# Reading a Three-Helix Minibinder on OsmC, Mutation by Mutation

The target is the osmotically inducible protein OsmC from Synechococcales, a member of a family known for helping bacteria cope with peroxides. The binder is a 66-residue minibinder. Every structure and every outcome here is computed by a structure prediction model; no assay has measured any of it.

Target: MTSRTFQFRLRSSQGGPELTSQSVELERLSEEGDWQPQNPSLSTPPFRLHLIALLLCLHVHLISEARERQIPLQQVLADLSVTVSNSWDLEAVVAAFQLRLDPGASAEARAHASDEAIGAMRQRMQHSPVPRNRPAAVPMTLTIALQN

Starting design: DEEEEFLEELKFFRIESPFLAQALVFAILYFKGNGGNNKFSDEEFEKLYKELEKKFKKYKKKLEKQ

Predicted starting complex, target first:
């Protein structure tokens, strides 16, 4: 029995009180073990494009919750690993987000990234449109960690 | 090679789902919008959605000939 794993990583940076995007880089791990830049387009294979949409949906809703809570977010590092059967059925989704706050932010602003806020962020991401429309039997493990 | 992967994935993929098609368009537009900074108009969304449908329709015909 052969399953397939798709691995993506995303790096983004934000600035200002609206958490305006300054950069977004997406890479996929090739069969040869090399991380390759991804530029989604009409030529991107559709299942792969769907997995990219999953990661981006999680990312957009993470940023939206952080913005609403006035979290002084500076950088996001995300890893997505998806296991797929040889018949192209989703088997498992693992997503890990690492958040870096603006080092110049006040203690008051940094306190907005409370455990309660992180929990709300996780809930919002899990119930966002693309993740919630995955087949019910497919487990998703979603972790969010603050980094120094 | 890449075309072969596209055709194989298309066999599995039901593009006629409105939600799924919108998710694919979202992924493409996200990067065109500089990581979500720029709003994309309903016209841009509709245009890309039609292009996606046209491409999938073309490739489905290609699969039927095989």
């Amino acid at each position: 029995m052969t399953s397939r794993t798709f691995q993506f990583r995303l790096r983004s940076s934000q600035g200002g009180p609206e958490l305006t995007s300054q950069s977004v880089e997406l890479e996929r791990l090739s069969e040869e073990g090399d991380w390759q830049p991804q530029n989604p387009s009409l030529s991107t294979p559709p299942f792969r494009l769907h997995l990219i949409a999953l990661l981006l949906c999680l990312h957009v809703h993470l940023i939206s919750e952080a913005r609403e809570r006035q979290i002084p977010l500076q950088q996001v590092l995300a890893d997505l690993s998806v296991t797929v059967s040889n018949s192209w059925d989703l088997e498992a989704v693992v997503a890990a987000f690492q958040l870096r706050l603006d080092p110049g932010a006040s203690a008051e602003a940094r306190a907005h990234a409370s455990d309660e806020a992180i929990g709300a962020m996780r809930q919002r991401m899990q119930h966002s449109p693309v993740p919630r429309n995955r087949p019910a039997a497919v487990p998703m493990t979603l972790t969010i960690a603050l980094q120094n | 090679d890449e075309e072969e992967e596209f055709l194989e994935e298309l066999k599995f993929f039901r593009i006629e789902s409105p939600f799924l098609a919108q998710a694919l368009v979202f992924a493409i537009l996200y990067f065109k919008g500089n990581g979500g900074n720029n709003k994309f108009s309903d016209e841009e969304f509709e245009k890309l959605y039609k292009e996606l449908e046209k491409k999938f329709k073309k490739y489905k015909k290609k699969l039927e000939k095989q």

How does the starting design sit? In the model, three binder helices share the work. Helix 1 lies along the target's Pro45 to Arg48 stretch and reaches Trp88. There, binder Phe6 covers Ser43 to Pro46, and binder Glu9 uses its side chain to hydrogen-bond the backbone of target Phe47 and Arg48. Helix 2 runs over the target helix that carries Leu49, Ala53, Leu56 and Val60, with binder Phe31 also touching the strand residues Val24 and Leu26. Helix 3 covers target Leu42, and the loop before it meets target Ser21. This is the first template. Each mutant is compared with the template of its moment, and replaces it only by ranking better.

## Ala27Ile + Phe56Val

Q: On helix 2, binder Ala27 rests on target Leu49 and Ala53. On helix 3, binder Phe56 covers target Pro46. What happens if the first side chain grows and the second shrinks?

A: The mutant ranks worse, and the template stays. Its modelled pose is too uncertain to read new contacts from. Isoleucine may be too bulky where alanine sits close to the target, but the loss of the phenylalanine ring could matter as much, and the pair doesn't separate them.

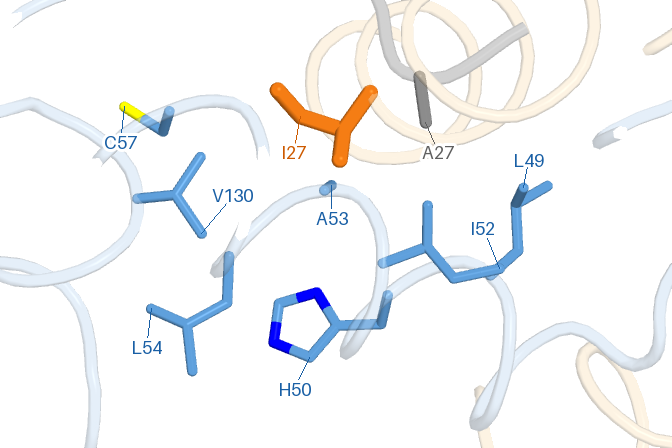
Ala27Ile (old side chain gray, new one orange) laid onto the earlier pose, with target residues including Leu49, Ala53 and Cys57 in blue. Dashes in these pictures mark polar contacts in a single prediction; the text follows the consensus of the predictions, so the two can differ.

## Phe12Tyr + Lys55Tyr

Q: Binder Phe12, on helix 1, packs against target Phe47 and Trp88. Binder Lys55, on helix 3, lies on target Leu42 and hydrogen-bonds its backbone. Can both become tyrosine?

A: Computed binding goes down by a large margin, so the template is unchanged. No trustworthy contacts can be read for either tyrosine. One possible cause is the polar hydroxyl that Tyr12 brings to a greasy, aromatic patch, though the change at position 55 may be just as costly.

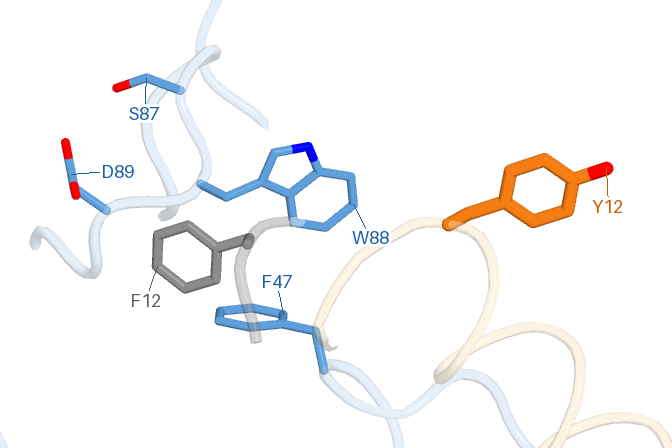
Phe12Tyr laid onto the earlier pose, with target Phe47, Ser87, Trp88 and Asp89.

## Glu9Asp

Q: Binder Glu9, in the middle of helix 1, touches target Pro45, Pro46, Phe47 and Trp88, and its side chain hydrogen-bonds the backbone of Phe47 and Arg48. Aspartate keeps the charge but is one carbon shorter. Is the charge enough?

A: The mutation is predicted to destabilize the complex, and the template holds. The model doesn't settle on a pose for Asp9, so its contacts stay unknown. As the charge is the same, the shorter reach is the likely problem.

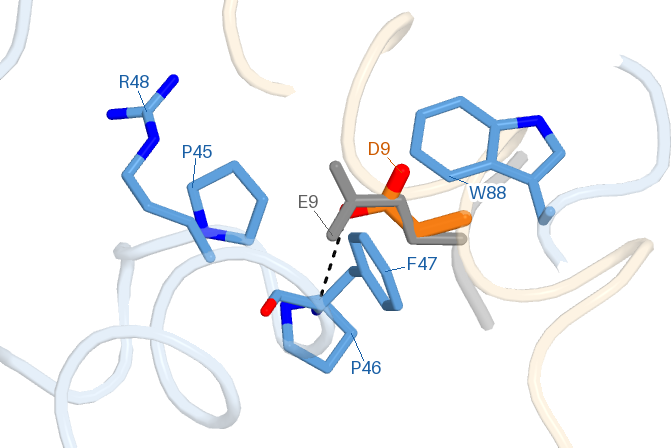
Glu9Asp beside target Pro45, Pro46, Phe47, Arg48 and Trp88.

## Leu20Ala + Ile28Phe

Q: Two helix 2 positions change together. Binder Leu20 packs on target His50, while binder Ile28 fits against target Ser41, Leu42 and Leu49. What does trimming one and enlarging the other do?

A: This mutant ranks far worse, and the template remains. With the predicted placement so unsure, the new contacts can't be described. Alanine gives up hydrophobic surface and phenylalanine needs more room; either could contribute, and nothing here tells them apart.

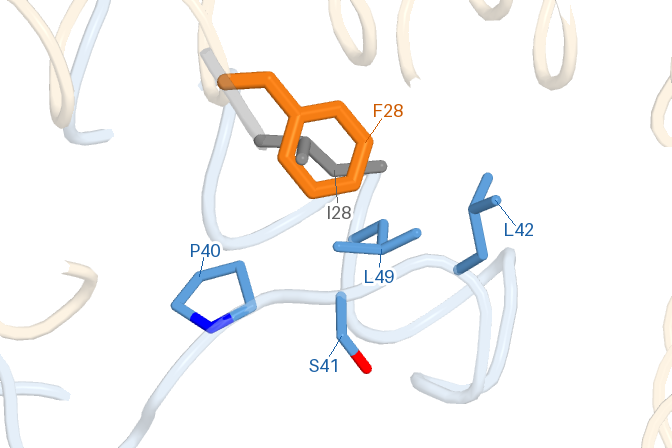
Ile28Phe beside target Pro40, Ser41, Leu42 and Leu49.

## Phe31Met

Q: Binder Phe31, on helix 2, packs on target Val24, Leu26, Pro40 and Leu56. Methionine is also hydrophobic, but slimmer and more flexible. Does the site miss the ring?

A: Computed binding goes up by a large margin, and this mutant becomes the new template. Met31 still touches Val24, Pro40 and Leu56, giving up only Leu26, while neighbouring binder Ile28 now reaches Pro40. A flexible side chain probably suits this mixed hydrophobic surface better than a rigid ring.

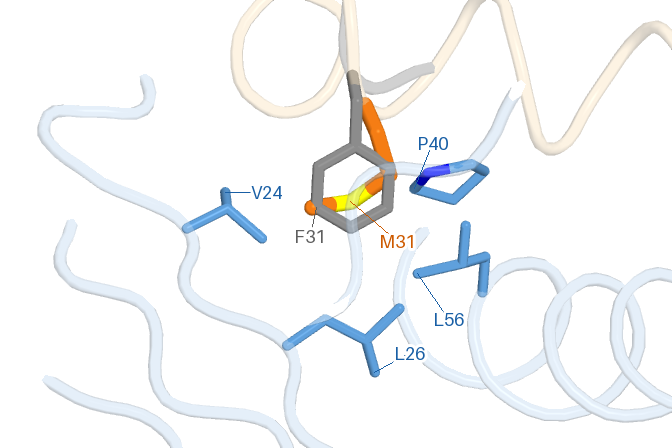
Phe31Met beside target Val24, Leu26, Pro40 and Leu56.

## Glu9Trp + Glu51Phe

Q: Binder Glu9 still holds the backbone of target Phe47 and Arg48 and touches the residues around them. Binder Glu51, on helix 3, lies against target Leu42. Would aromatic rings make more of these greasy neighbours?

A: The pair is predicted to destabilize the complex strongly, so the Met31 template stays. Neither ring gets a pose the model is sure of. Tryptophan can't replace the negative charge of Glu9, a plausible loss, but Glu51Phe may share the blame.

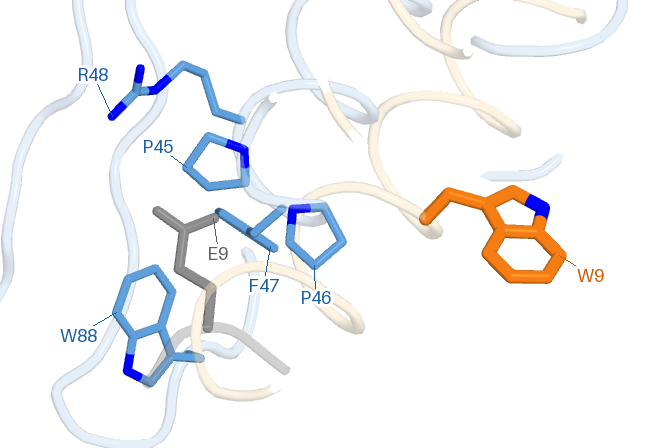
Glu9Trp laid onto the earlier pose, with target Pro45, Pro46, Phe47, Arg48 and Trp88.

## Ala27Met

Q: In the current template, binder Ala27 packs on target Ala53. Methionine has just done well at position 31, one helical turn along. Does it do well here too?

A: It doesn't: the mutant ranks far worse and isn't carried forward. The model offers no reliable position for Met27. Since this is a single change, the penalty belongs to position 27 itself, and size is the likely reason, as alanine leaves little space between the helix and the target.

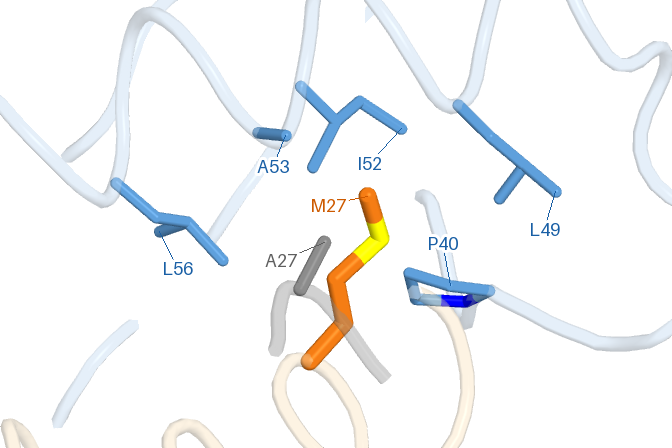
Ala27Met beside target Pro40, Leu49, Ile52, Ala53 and Leu56.

## Phe13Tyr

Q: Binder Phe13, in the loop after helix 1, packs on target Pro46, Phe47 and His50. Tyrosine keeps the ring and adds a hydroxyl. Is a polar group welcome next to a histidine?

A: Computed binding stays about the same, so the template isn't replaced. Tyr13 keeps all three packing contacts and adds a hydrogen bond to His50. The new bond may simply offset the cost of taking a polar group out of water.

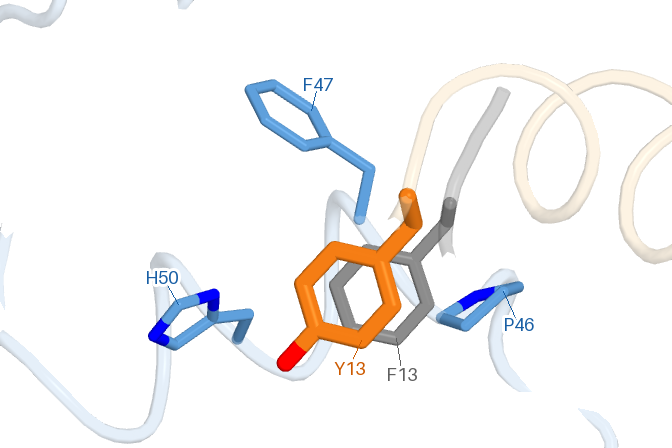
Phe13Tyr beside target Pro46, Phe47 and His50.

## Tyr30Met

Q: Binder Tyr30, on helix 2, packs on target Leu56 and Val60 and hydrogen-bonds His59. What if it, too, becomes methionine?

A: Computed binding drops far, and the template stands. Met30 keeps only Val60. Elsewhere, binder Glu9 gains a salt bridge with Arg48, but binder Asn34 and Asn37 lose their contacts with Ser21. Methionine has neither a ring nor a hydroxyl, so the lost hydrogen bond to His59 is a likely part of the cost.

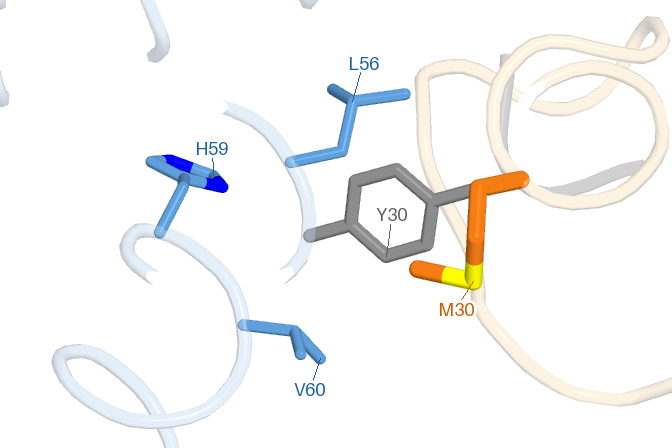
Tyr30Met beside target Leu56, His59 and Val60.

## Phe6Trp + Phe26Trp

Q: Binder Phe6, on helix 1, packs on target Ser43, Thr44, Pro45 and Pro46. Binder Phe26, on helix 2, packs on target Leu56, Cys57 and Val60. Both rings now become the larger tryptophan. Is there room?

A: The mutant ranks better and becomes the new template. The Trp6 side chain hydrogen-bonds the backbone of Leu42 and Thr44 while still packing on Ser43, Pro45 and Pro46. Trp26 keeps all its contacts. Tryptophan's ring nitrogen, which phenylalanine lacks, may help at position 6, but the two mutations aren't tested apart.

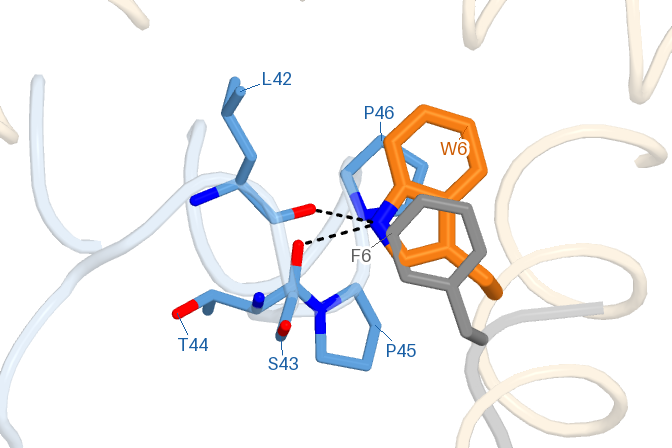
Phe6Trp beside target Leu42, Ser43, Thr44, Pro45 and Pro46.

## Glu51Trp

Q: Binder Glu51 lies on target Leu42 from helix 3. Tryptophan offers far more hydrophobic surface. Does Leu42 reward it?

A: The mutation is predicted to destabilize the complex by a wide margin, and the template is kept. Where Trp51 would settle is unclear in the model. With nothing else changed, the cost lies at this position, and the bulk of the ring or the loss of charge is the probable reason.

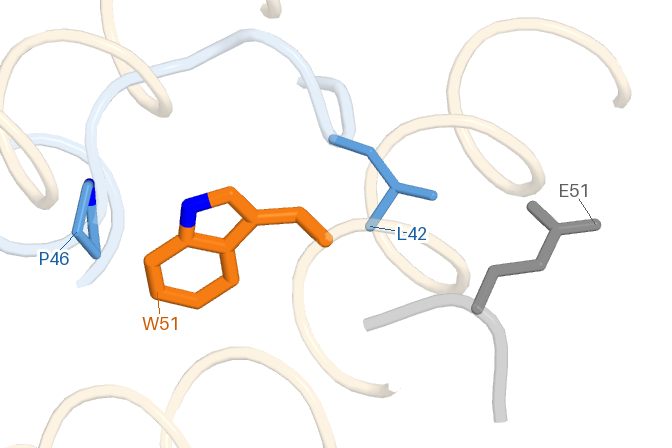
Glu51Trp laid onto the earlier pose, with target Leu42 and Pro46.

## Ile15Glu + Leu24Met

Q: Binder Ile15, in the loop between helices 1 and 2, has no steady contact with the target. Binder Leu24, on helix 2, packs on target Leu49 and His50. What do a new charge and a more flexible side chain bring?

A: Computed binding goes up, and the template now carries both mutations. Met24 holds the same two target residues, and Glu15 still makes no steady contact. Next to it, binder Arg14 gains a salt bridge with target Asp89, while binder Leu20 lets go of His50. That new charge pairing may help, but which mutation earns the gain is open.

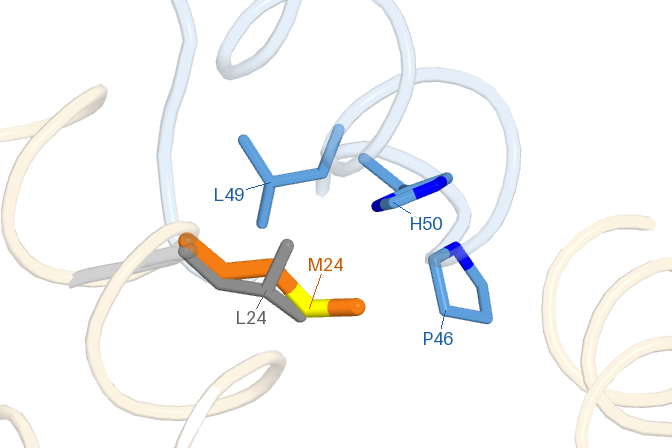
Leu24Met beside target Pro46, Leu49 and His50.

## Glu8Lys

Q: Binder Glu8, on helix 1, packs on target Trp88. Lysine reverses the charge. Does the site notice?

A: Hardly: the mutant ranks level with the template, which therefore stays. Lys8 makes only marginal contact with Trp88. Binder Leu20 regains His50, while binder Phe13 loses Pro46. These small exchanges may roughly cancel.

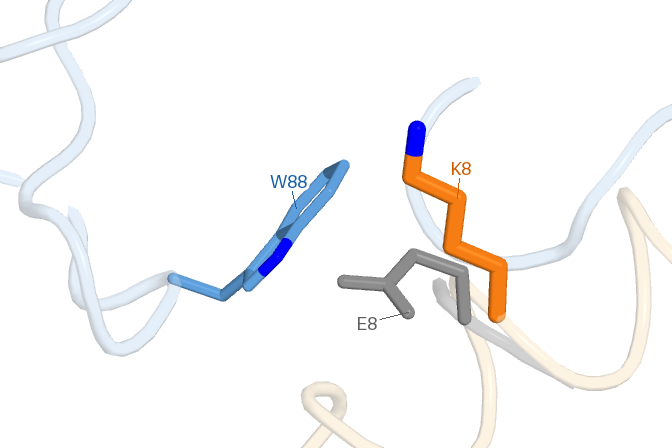
Glu8Lys beside target Trp88.

## Phe19Leu

Q: Binder Phe19, near the start of helix 2, packs on target Pro129, Val130 and Asn133. Leucine is hydrophobic as well, but smaller. Is greasy character all that counts?

A: Computed binding goes down, and the template keeps its phenylalanine. Leu19 touches only Asn133, and a regained contact between binder Leu20 and His50 doesn't make up for it. The smaller side chain probably covers too little of this patch.

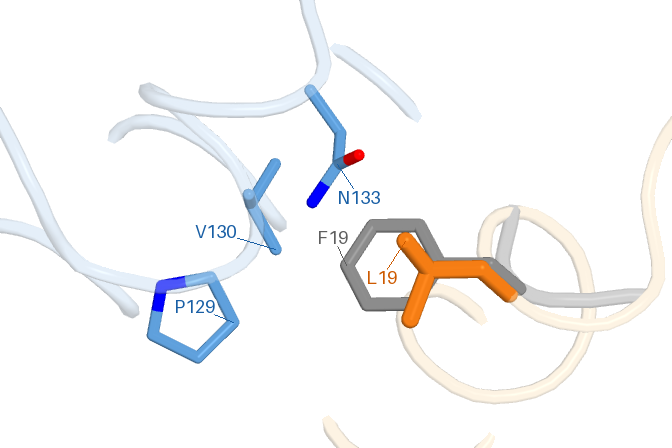
Phe19Leu beside target Pro129, Val130 and Asn133.

## Trp6Leu + Trp26Asp

Q: Binder Trp6 hydrogen-bonds the backbone of target Leu42 and Thr44 and packs on Pro45 and Pro46. Binder Trp26 packs on Leu56, Cys57 and Val60. What if both tryptophans go, one to leucine and one to aspartate?

A: The mutant ranks far worse, and the template is untouched. Neither new side chain keeps a steady target contact, and binder Glu9 loses its hydrogen bonds and its salt bridge with Arg48. A charged aspartate is a poor match for the hydrophobic surface around Leu56 and Val60, though the loss of Trp6 may weigh as much.

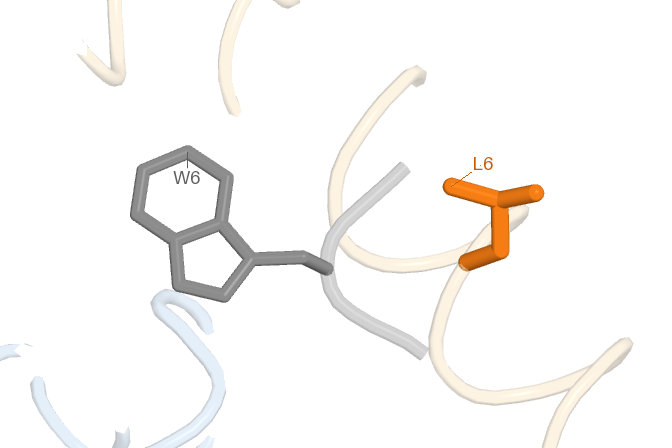
Trp6Leu, with the old binder laid onto the new pose; no target residue is close enough to be drawn.

## Val25Thr

Q: Binder Val25 is on helix 2 but has no steady contact with the target. Threonine is similar in size and adds a hydroxyl. Can a residue that doesn't touch the target change anything?

A: It can, in the model: computed binding goes up, and this mutant is the new template. Thr25 makes no steady target contact either. Binder Lys11 gains packing on Trp88 and binder Ile28 loses Leu42, but these shifts don't explain the gain.

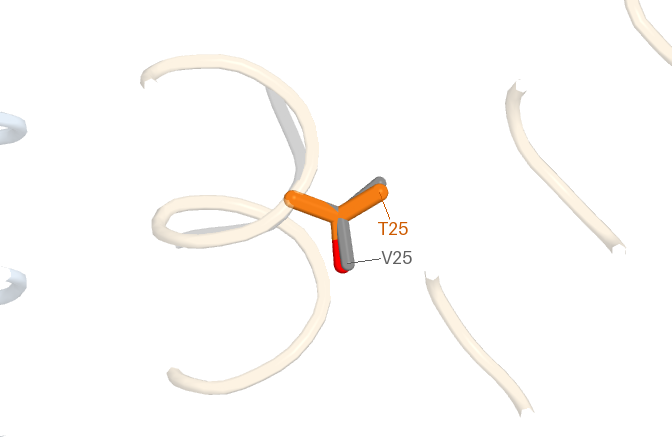
Val25Thr; no target residue is close enough to be drawn.

## Glu2Gln + Glu9Ile

Q: Two helix 1 glutamates lose their charge. Binder Glu2 packs on target Ser43. Binder Glu9 touches Pro45, Pro46, Phe47 and Trp88, hydrogen-bonds the backbone of Phe47 and Arg48, and forms a salt bridge with Arg48. How much of that can go?

A: Computed binding falls steeply, and the template remains. Gln2 hydrogen-bonds the backbone of Ser43 and packs on Pro45, but Ile9 touches only His50. Binder Glu5 picks up the backbone of Phe47, yet loses its own salt bridge with Arg48. Isoleucine can't form the polar contacts of Glu9, which is the likelier cause, though the two mutations come together.

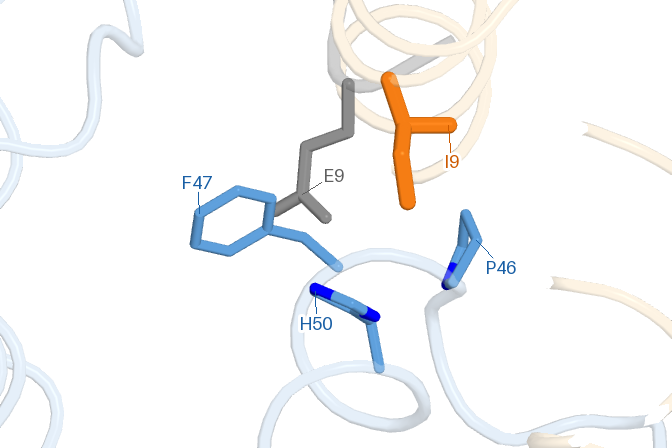
Glu9Ile, with the old binder laid onto the new pose and target Pro46, Phe47 and His50.

## Phe19Tyr + Leu52Met

Q: Binder Phe19 packs on target Pro129, Val130 and Asn133, and binder Leu52, on helix 3, packs on Leu42. What if the ring gains a hydroxyl and the leucine becomes methionine?

A: The mutant ranks far worse, and the template stands. On paper it looks richer: Tyr19 keeps its packing and hydrogen-bonds the backbone of Pro129 and Val130, and Met52 touches Leu49 as well as Leu42. Binder Asn34 does lose a hydrogen bond to the backbone of Gln22, but the contacts don't account for so large a drop.

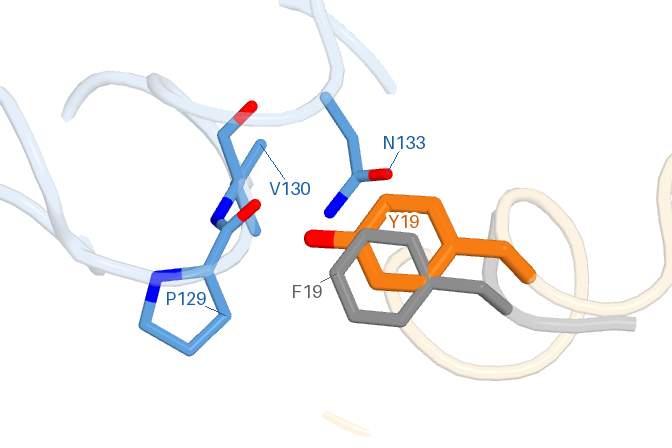
Phe19Tyr beside target Pro129, Val130 and Asn133.

## The best design

The overall best is the template that gained Val25Thr. Relative to the starting design it carries Phe6Trp + Ile15Glu + Leu24Met + Val25Thr + Phe26Trp + Phe31Met, and it ranks far better in the computation.

Final design: DEEEEWLEELKFFREESPFLAQAMTWAILYMKGNGGNNKFSDEEFEKLYKELEKKFKKYKKKLEKQ

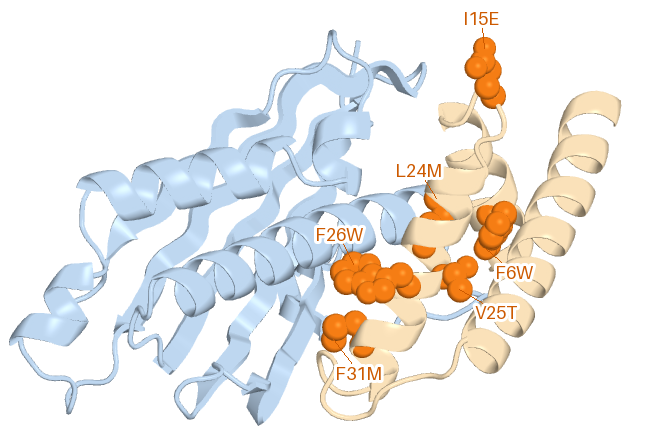
The whole final complex, target pale blue and binder pale orange, with the side chains that differ from the start as orange spheres.

## What this target wants from a binder

What do the predictions favor? Along the target's Pro45 to Arg48 stretch, they favor a glutamate at binder position 9. Aspartate alone ranks worse, and tryptophan and isoleucine each rank far worse, though both arrive with a second mutation. Nearby, position 6 seems to want a large aromatic, with tryptophan preferred, but it has only been changed together with position 26.

Over the target helix from Leu49 to Val60, each position has its own taste. Position 27 calls for something small: methionine alone is heavily penalized, and isoleucine fares poorly in a pair. Position 30 favors tyrosine over methionine, while position 31 favors methionine over phenylalanine. So a side chain that helps at one position can hurt at its neighbour. Position 26 appears to suit tryptophan, and a charge there looks risky, with the same doubt as at position 6.

At target Pro129, Val130 and Asn133, phenylalanine at position 19 is favored. Leucine is predicted to be weaker, and tyrosine falls far behind in a pair. Against target Leu42, glutamate at position 51 is better left alone, since tryptophan there costs a great deal.

Some positions are forgiving: Phe13 accepts tyrosine and Glu8 accepts lysine with little predicted change. Others act without touching the target, as Val25Thr shows. And the count of contacts is not a verdict: Phe19Tyr + Leu52Met adds hydrogen bonds and still ranks far worse. The predictions favor matching size and charge to each spot over adding bulk or polar groups wherever they seem to fit.